Side-chain swaps in a minibinder against a pyridoxamine 5'-phosphate oxidase domain protein

The target was a pyridoxamine 5'-phosphate oxidase N-terminal domain-containing protein from Actinomycetes.

Target sequence: MSRHGLDWDDPRLDGFWSQRRYATVTTLRRDGRPHTVPVAPVVDRTGRRVLILAAGSSQKVRNVEAAGGEARVTVCEIDGRHWVTVEGRAHVVRDPAVVADAERRYAERFRQPRVNPERVIVVVDVDRLLGTLGER

Starting binder sequence: MSSASLAARAAEIRYELRQLRRLRRRLVRRARALRAQGAGGNRAAGEEADDTQDEIDFVDGMLHLLEDELDDIEAEQRRRRHRHHHHHHH

Predicted complex (target, then binder):
Amino acid sequence: MSRHGLDWDDPRLDGFWSQRRYATVTTLRRDGRPHTVPVAPVVDRTGRRVLILAAGSSQKVRNVEAAGGEARVTVCEIDGRHWVTVEGRAHVVRDPAVVADAERRYAERFRQPRVNPERVIVVVDVDRLLGTLGER
Amino acid sequence: MSSASLAARAAEIRYELRQLRRLRRRLVRRARALRAQGAGGNRAAGEEADDTQDEIDFVDGMLHLLEDELDDIEAEQRRRRHRHHHHHHH
């Protein structure tokens, strides 16, 4: 158990995740090479998940699909000297109801997303939170 | 923020939006060309098309955020003109 771990009930996370910012997501290509791109992450705190709106034909989606629903991913969000990284396992959801729910959640943090008929959701089931937040 | 600072930021955003829209059109054309090569058996081109789609996804996100910021600035500019207009018409 790392002393750098964060608990989901840490009240500092409310402020951190309520602000709009980009994060990086890292996925693994079939050959094991890392692939890191910026994303606008949506945090579902109740479900302990991170949701990423993506085009179904993107490399990050291909990487997650190639791993068969157990893709190891990280999502790192940085704000100066503060940061939170999510480590978890990801899968892709195409169900329109799930996409619509993720879009509503996205709009709460970022505003209504563009219409994109190819949109799918990368769902990261979070295993661990890491990071540094301000003094309590 | 001063009225001059709002105007400068709005101009900067409009410039960035024009550049991102041009980039997006180029990326879409590139992705289509690469996908055609991938369908013809060129696996490396197919992977490059998927990487290009990640670039398009990011550009779409940037367009979205900048358009939202510009809308906020323009609403504030209209609010300031409305107050100024009322002052002159009393």

All structures and binding effects were computed rather than measured.

Candidate 1, R35Y/L65V, was predicted to bind far worse than the starting design. Binder R35, in helix 1, had hydrogen-bonded to target S57, while binder L65, in helix 2, had rested against target Y22 and F110. The variant could not be placed reliably. Tyrosine may have disrupted the polar contact, or valine may have fallen short of the aromatic rings, but the effects were not separated.

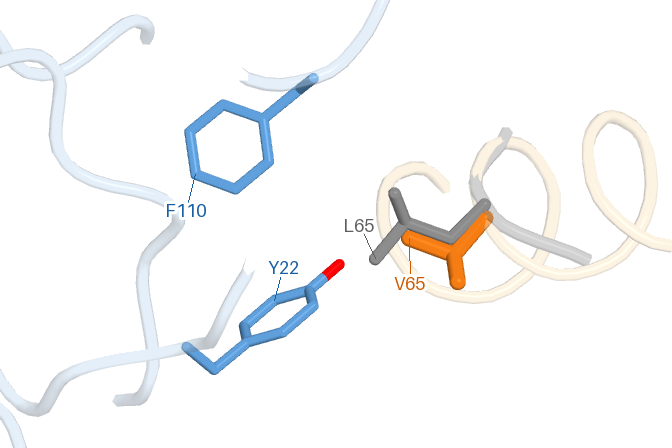
L65V laid onto the starting pose near target Y22 and F110, with the old side chain gray, the new one orange and target residues blue. Dashes in these pictures mark polar contacts in a single prediction; the text goes by what most predictions agree on, which may be fewer bonds.

Candidate 2, D50K/L65I, looked like a step backward in the predictions. Binder D50 had formed a salt bridge with target R62, which lysine would be expected to repel, and isoleucine altered the shape facing target Y22 and F110. No dependable pose emerged to support either explanation.

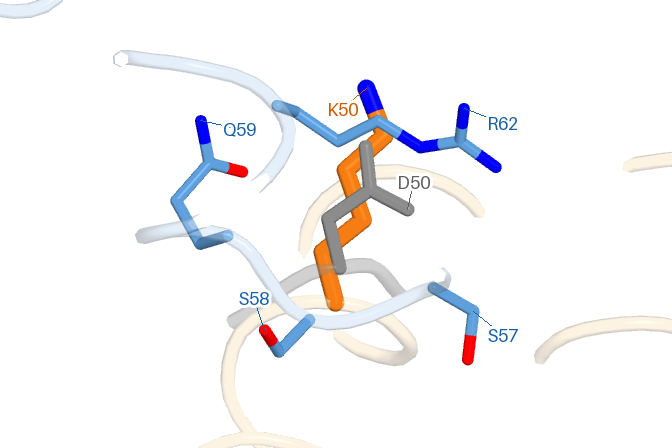
D50K near target S57, S58, Q59 and R62.

Benchmarked against the starting design, candidate 3, D50K alone, ranked lower for predicted binding. Its placement was again uncertain, but the charge reversal was sufficient to do harm, plausibly through repulsion from target R62. The starting sequence remained the working design.

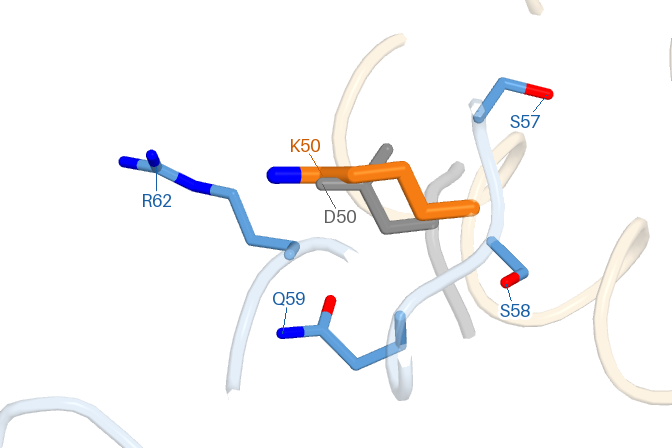
D50K alone, with target S57, S58, Q59 and R62.

Grafting Q53F/F58V onto the working design, in candidate 4, loosened its modelled grip. Binder Q53 had lain against target A55, S57 and S58, and binder F58 against target Y22 and P38. Crowding at the first site and lost aromatic packing at the second were both possible, although the new pose was too uncertain to tell.

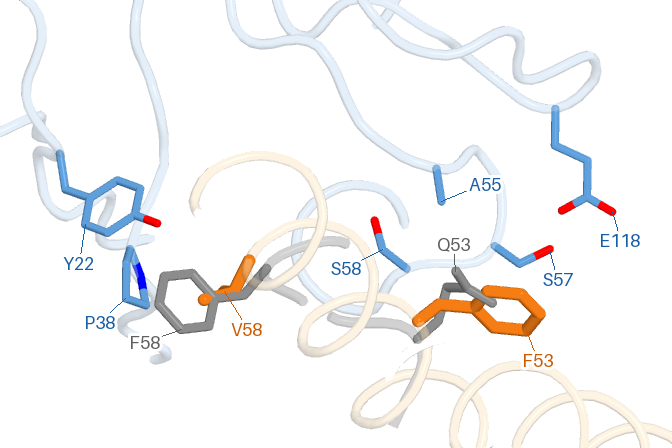
Q53F/F58V among target Y22, P38, A55, S57 and S58.

In candidate 5, D50A was beneficial for predicted binding. Alanine gave up the salt bridge but still touched target Q59 and R62 and kept the backbone hydrogen bond to Q59. The backbone of binder G46 gained a hydrogen bond to target R62, while binder R35 lost its bond to the backbone of target S57. Close backbone approach perhaps mattered more here than charge pairing. This variant became the working design.

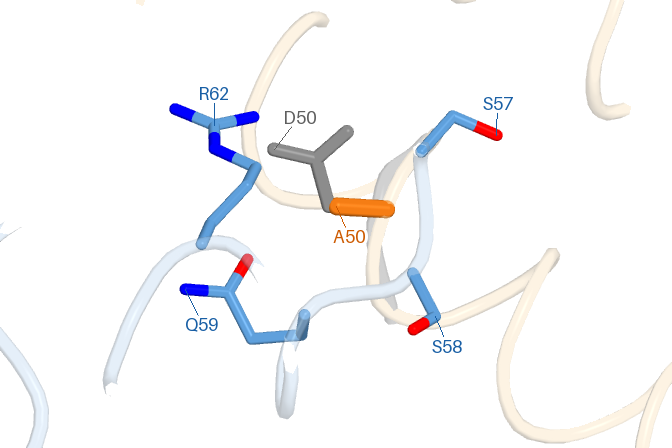
D50A beside target S57, S58, Q59 and R62.

Candidate 6, G61A/M62Q, probably bound better, according to the model. Both original residues had hydrogen-bonded through their backbones to target Y22. Afterward, binder Q62 lay against that tyrosine, and binder A61 grazed target Y22, A40 and Y106. Elsewhere, binder H64 gained a hydrogen bond to target Y106, and binder D57 and E67 met target A54 and R111, respectively. Alanine may also have steadied the helix relative to glycine, but neither swap was isolated. Both were carried forward.

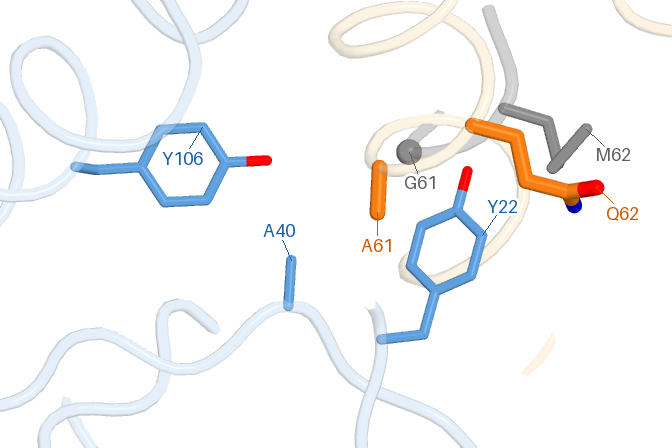
G61A/M62Q with target Y22, A40 and Y106.

Candidate 7, R24L/D57E, appeared to be a setback for computed binding and was dropped. Leucine removed a positive charge near target R114 but made no lasting contact. Binder E57 preserved the aspartate's salt bridge to target K60 and hydrogen bond to the backbone of target A55, so the local contacts did not explain the decline. Farther along, binder H64 lost its hold on target Y106, possibly because the longer acid shifted the helix.

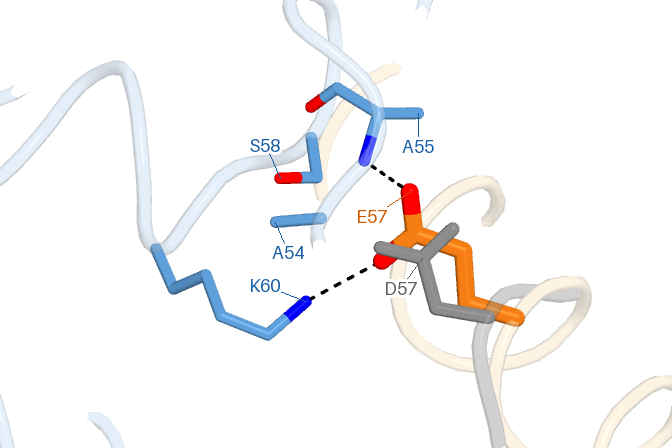
D57E near target A54, A55, S58 and K60.

Compared with the working design, candidate 8, H64D/H88F, ranked higher for predicted binding. Like the histidine, binder D64 hydrogen-bonded to target Y106 and the backbone of target R114, and it added a salt bridge to that arginine. Binder D71 and D72 lost their bridges to target R111 and R20. Binder position 88 made no stable contact before or after, so an acid facing the basic loop was the likelier, though unproven, cause. Both swaps were kept.

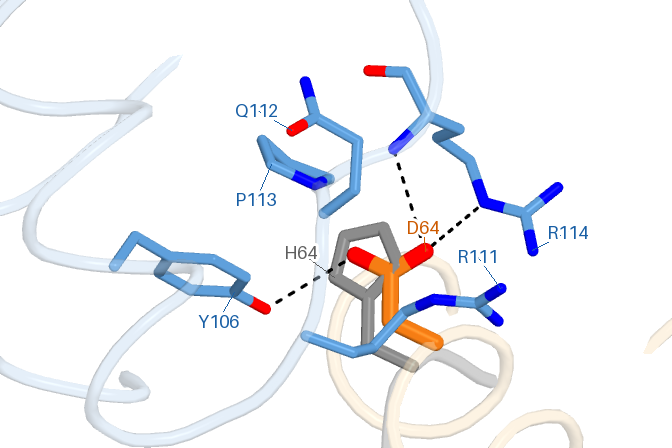
H64D beside target Y106, R111, Q112, P113 and R114.

Adding R21E/L63F, in candidate 9, improved the working design's modelled grip. Binder R21 had made no persistent contact, whereas E21 formed a salt bridge with target R114. Binder F63 lay against the same arginine, as leucine had, and binder L65 gained contact with target R20. Both an acid and an aromatic face can suit a guanidinium group, so either swap could have contributed. The pair entered the working design.

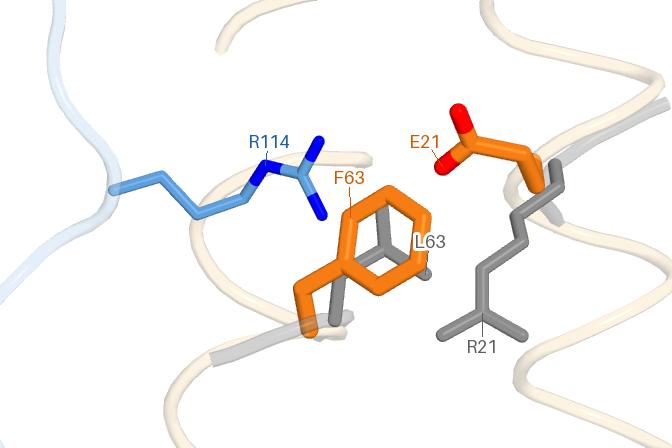
R21E/L63F around target R114.

In candidate 10, A8V/E47D was about neutral for predicted binding and was not adopted. Binder position 8 stayed out of the interface. Binder E47 had only brushed target Q59 and R62, whereas D47 formed a salt bridge with R62. Binder R35 meanwhile lost its hydrogen bond to target S57.

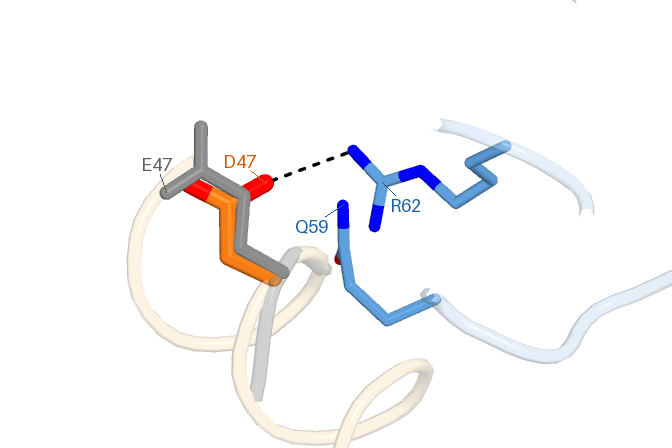
E47D with target Q59 and R62.

Candidate 11, D57E/D64K, was predicted to bind far worse. Binder E57 retained the aspartate's contacts, but K64 lost the hydrogen bonds to target Y106 and R114 and merely skimmed target Q112. Binder F63 also parted from target R114. Repulsion between lysine and the arginine-rich loop was a plausible cause, although D57E, also present in candidate 7, may have shared responsibility.

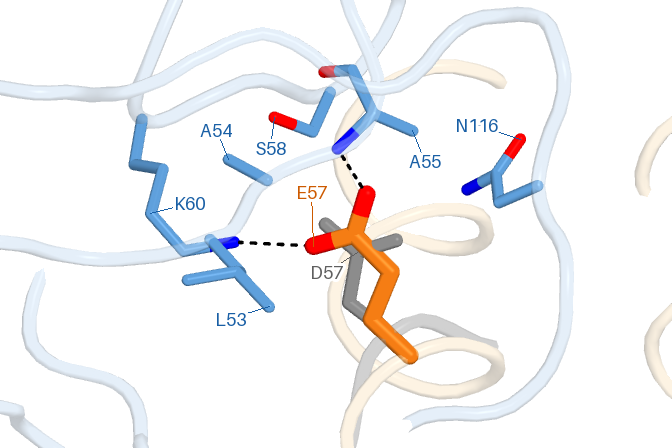
D57E among target L53, A54, A55, S58, K60 and N116.

Candidate 12, R30E/D68G, looked like a wash in the predictions. Neither residue at binder position 30 engaged the target. Glycine removed binder D68's salt bridge to target R20 and its packing against target R20, F110 and R111, leaving a backbone hydrogen bond to R20. That side chain therefore seemed dispensable, and the working design stood.

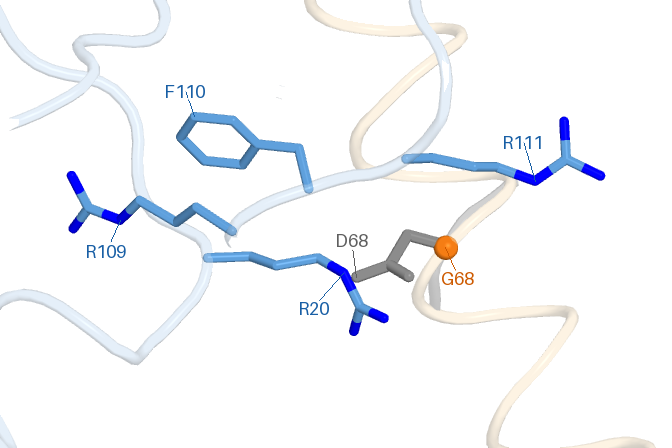
D68G near target R20, R109, F110 and R111.

Set against the working design, candidate 13, E47D alone, ranked about equally for computed binding and was not kept. The shorter acid again turned a glancing contact into a salt bridge with target R62. Such a pair may gain little once the cost of displacing water is paid.

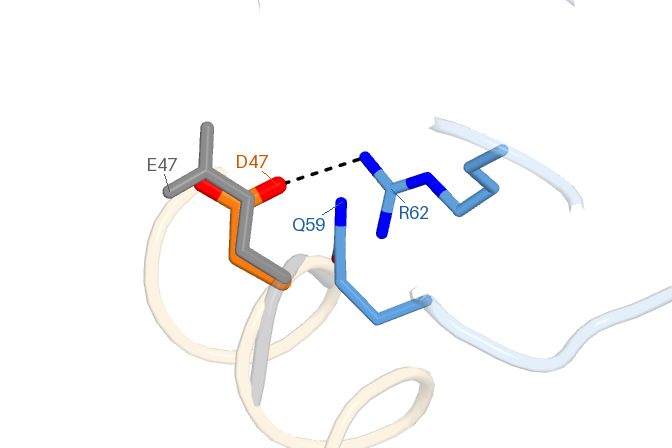
E47D alone, beside target Q59 and R62.

Introducing Q53T/D68G, in candidate 14, left the modelled grip essentially unchanged. Binder T53 still touched target S57 and S58 but no longer reached target A55, and binder G68 again bonded to target R20 through its backbone. A smaller polar residue apparently sufficed at position 53, but neither swap was retained.

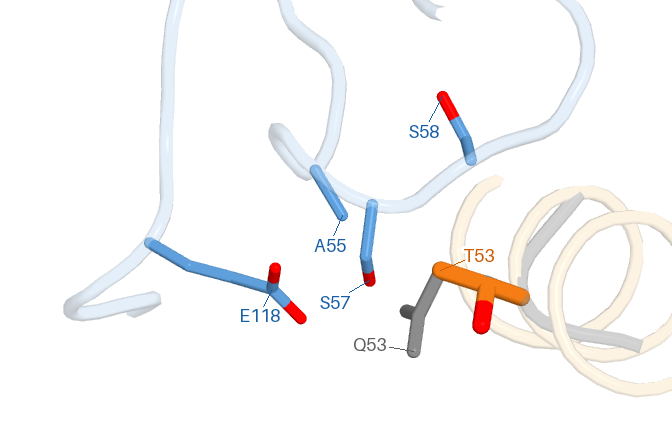
Q53T with target A55, S57, S58 and E118.

In candidate 15, E21D/A50L was roughly neutral for predicted binding and was set aside. Binder D21 lost the salt bridge to target R114, presumably for lack of reach. Binder L50 added packing against target S57 and S58, while binder G46 and D51 lost their links to target R62 and R29. Gains and losses may have cancelled, or each may have been small.

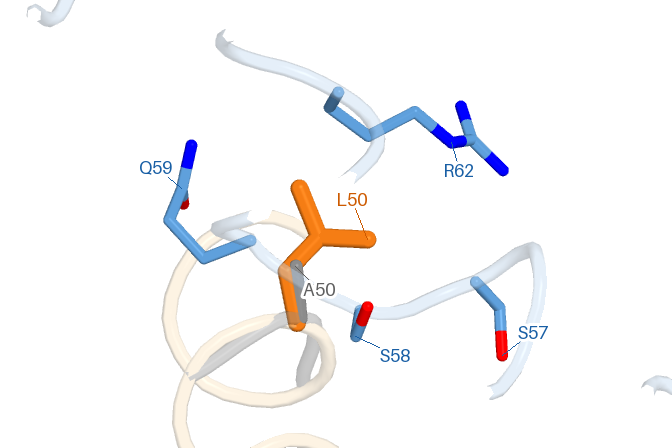
A50L among target S57, S58, Q59 and R62.

Candidate 16, D51S/D68V, was predicted to bind about as well as the working design, which was retained. Binder S51 lost the salt bridge to target R29 and scarcely reached target Q59. Binder V68 touched target R20 without the former charge pairing. Neither acid appeared essential.

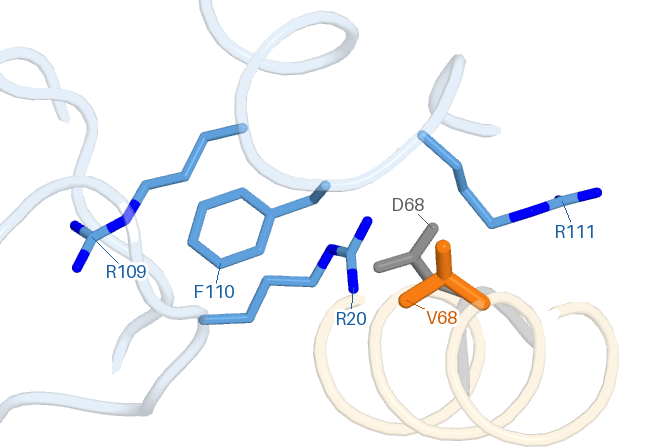
D68V near target R20, R109, F110 and R111.

Candidate 17, A50N/D51E, looked neither better nor worse in the model and was not adopted. Binder N50 added a hydrogen bond to target Q59 but ceased to touch target R62, while binder E51 preserved the salt bridge to target R29. Together with the leucine variant, this suggested that position 50 accepted uncharged residues of several sizes.

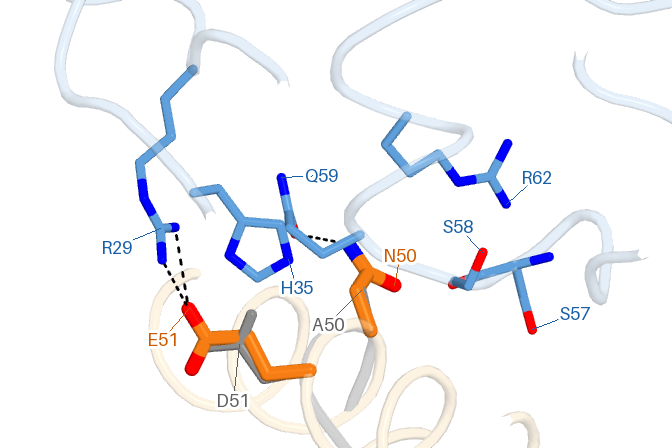
A50N/D51E with target R29, H35, Q59 and R62.

The best design overall was candidate 9, which carried R21E/D50A/G61A/M62Q/L63F/H64D/H88F and was predicted to bind far better than the start.

Final binder sequence: MSSASLAARAAEIRYELRQLERLRRRLVRRARALRAQGAGGNRAAGEEAADTQDEIDFVDAQFDLLEDELDDIEAEQRRRRHRHHHHFHH

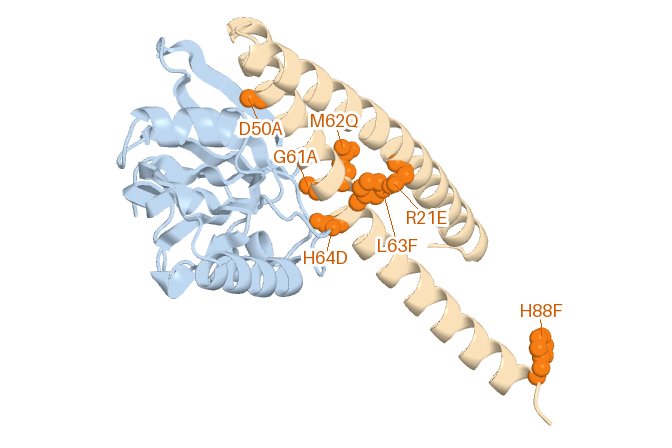
The final complex, with the target pale blue, the binder pale orange and side chains that differ from the start as orange spheres.

Overall, the predictions favored an acidic helix 2 laid across the target's basic surface. Binder D54 and D57 paired with target K60, and binder D60 with target R114, although D54 and D60 were never varied. Hydrophobic binder F58 and L65 covered the patch around target Y22. Improved designs had alanine at binder position 50, A61 with Q62 beside target Y22, and acidic E21 and D64 with aromatic F63 around target R114, but of these only D50A was tested alone. Binder positions 47, 51 and 68 were tolerant, and their salt bridges seemed to add little. The predictions disfavored lysine at binder position 50 and, on the evidence of paired swaps only, lysine at 64, glutamate at 57, leucine at 24, aromatic residues at 35 and 53, and β-branched replacements for F58 or L65.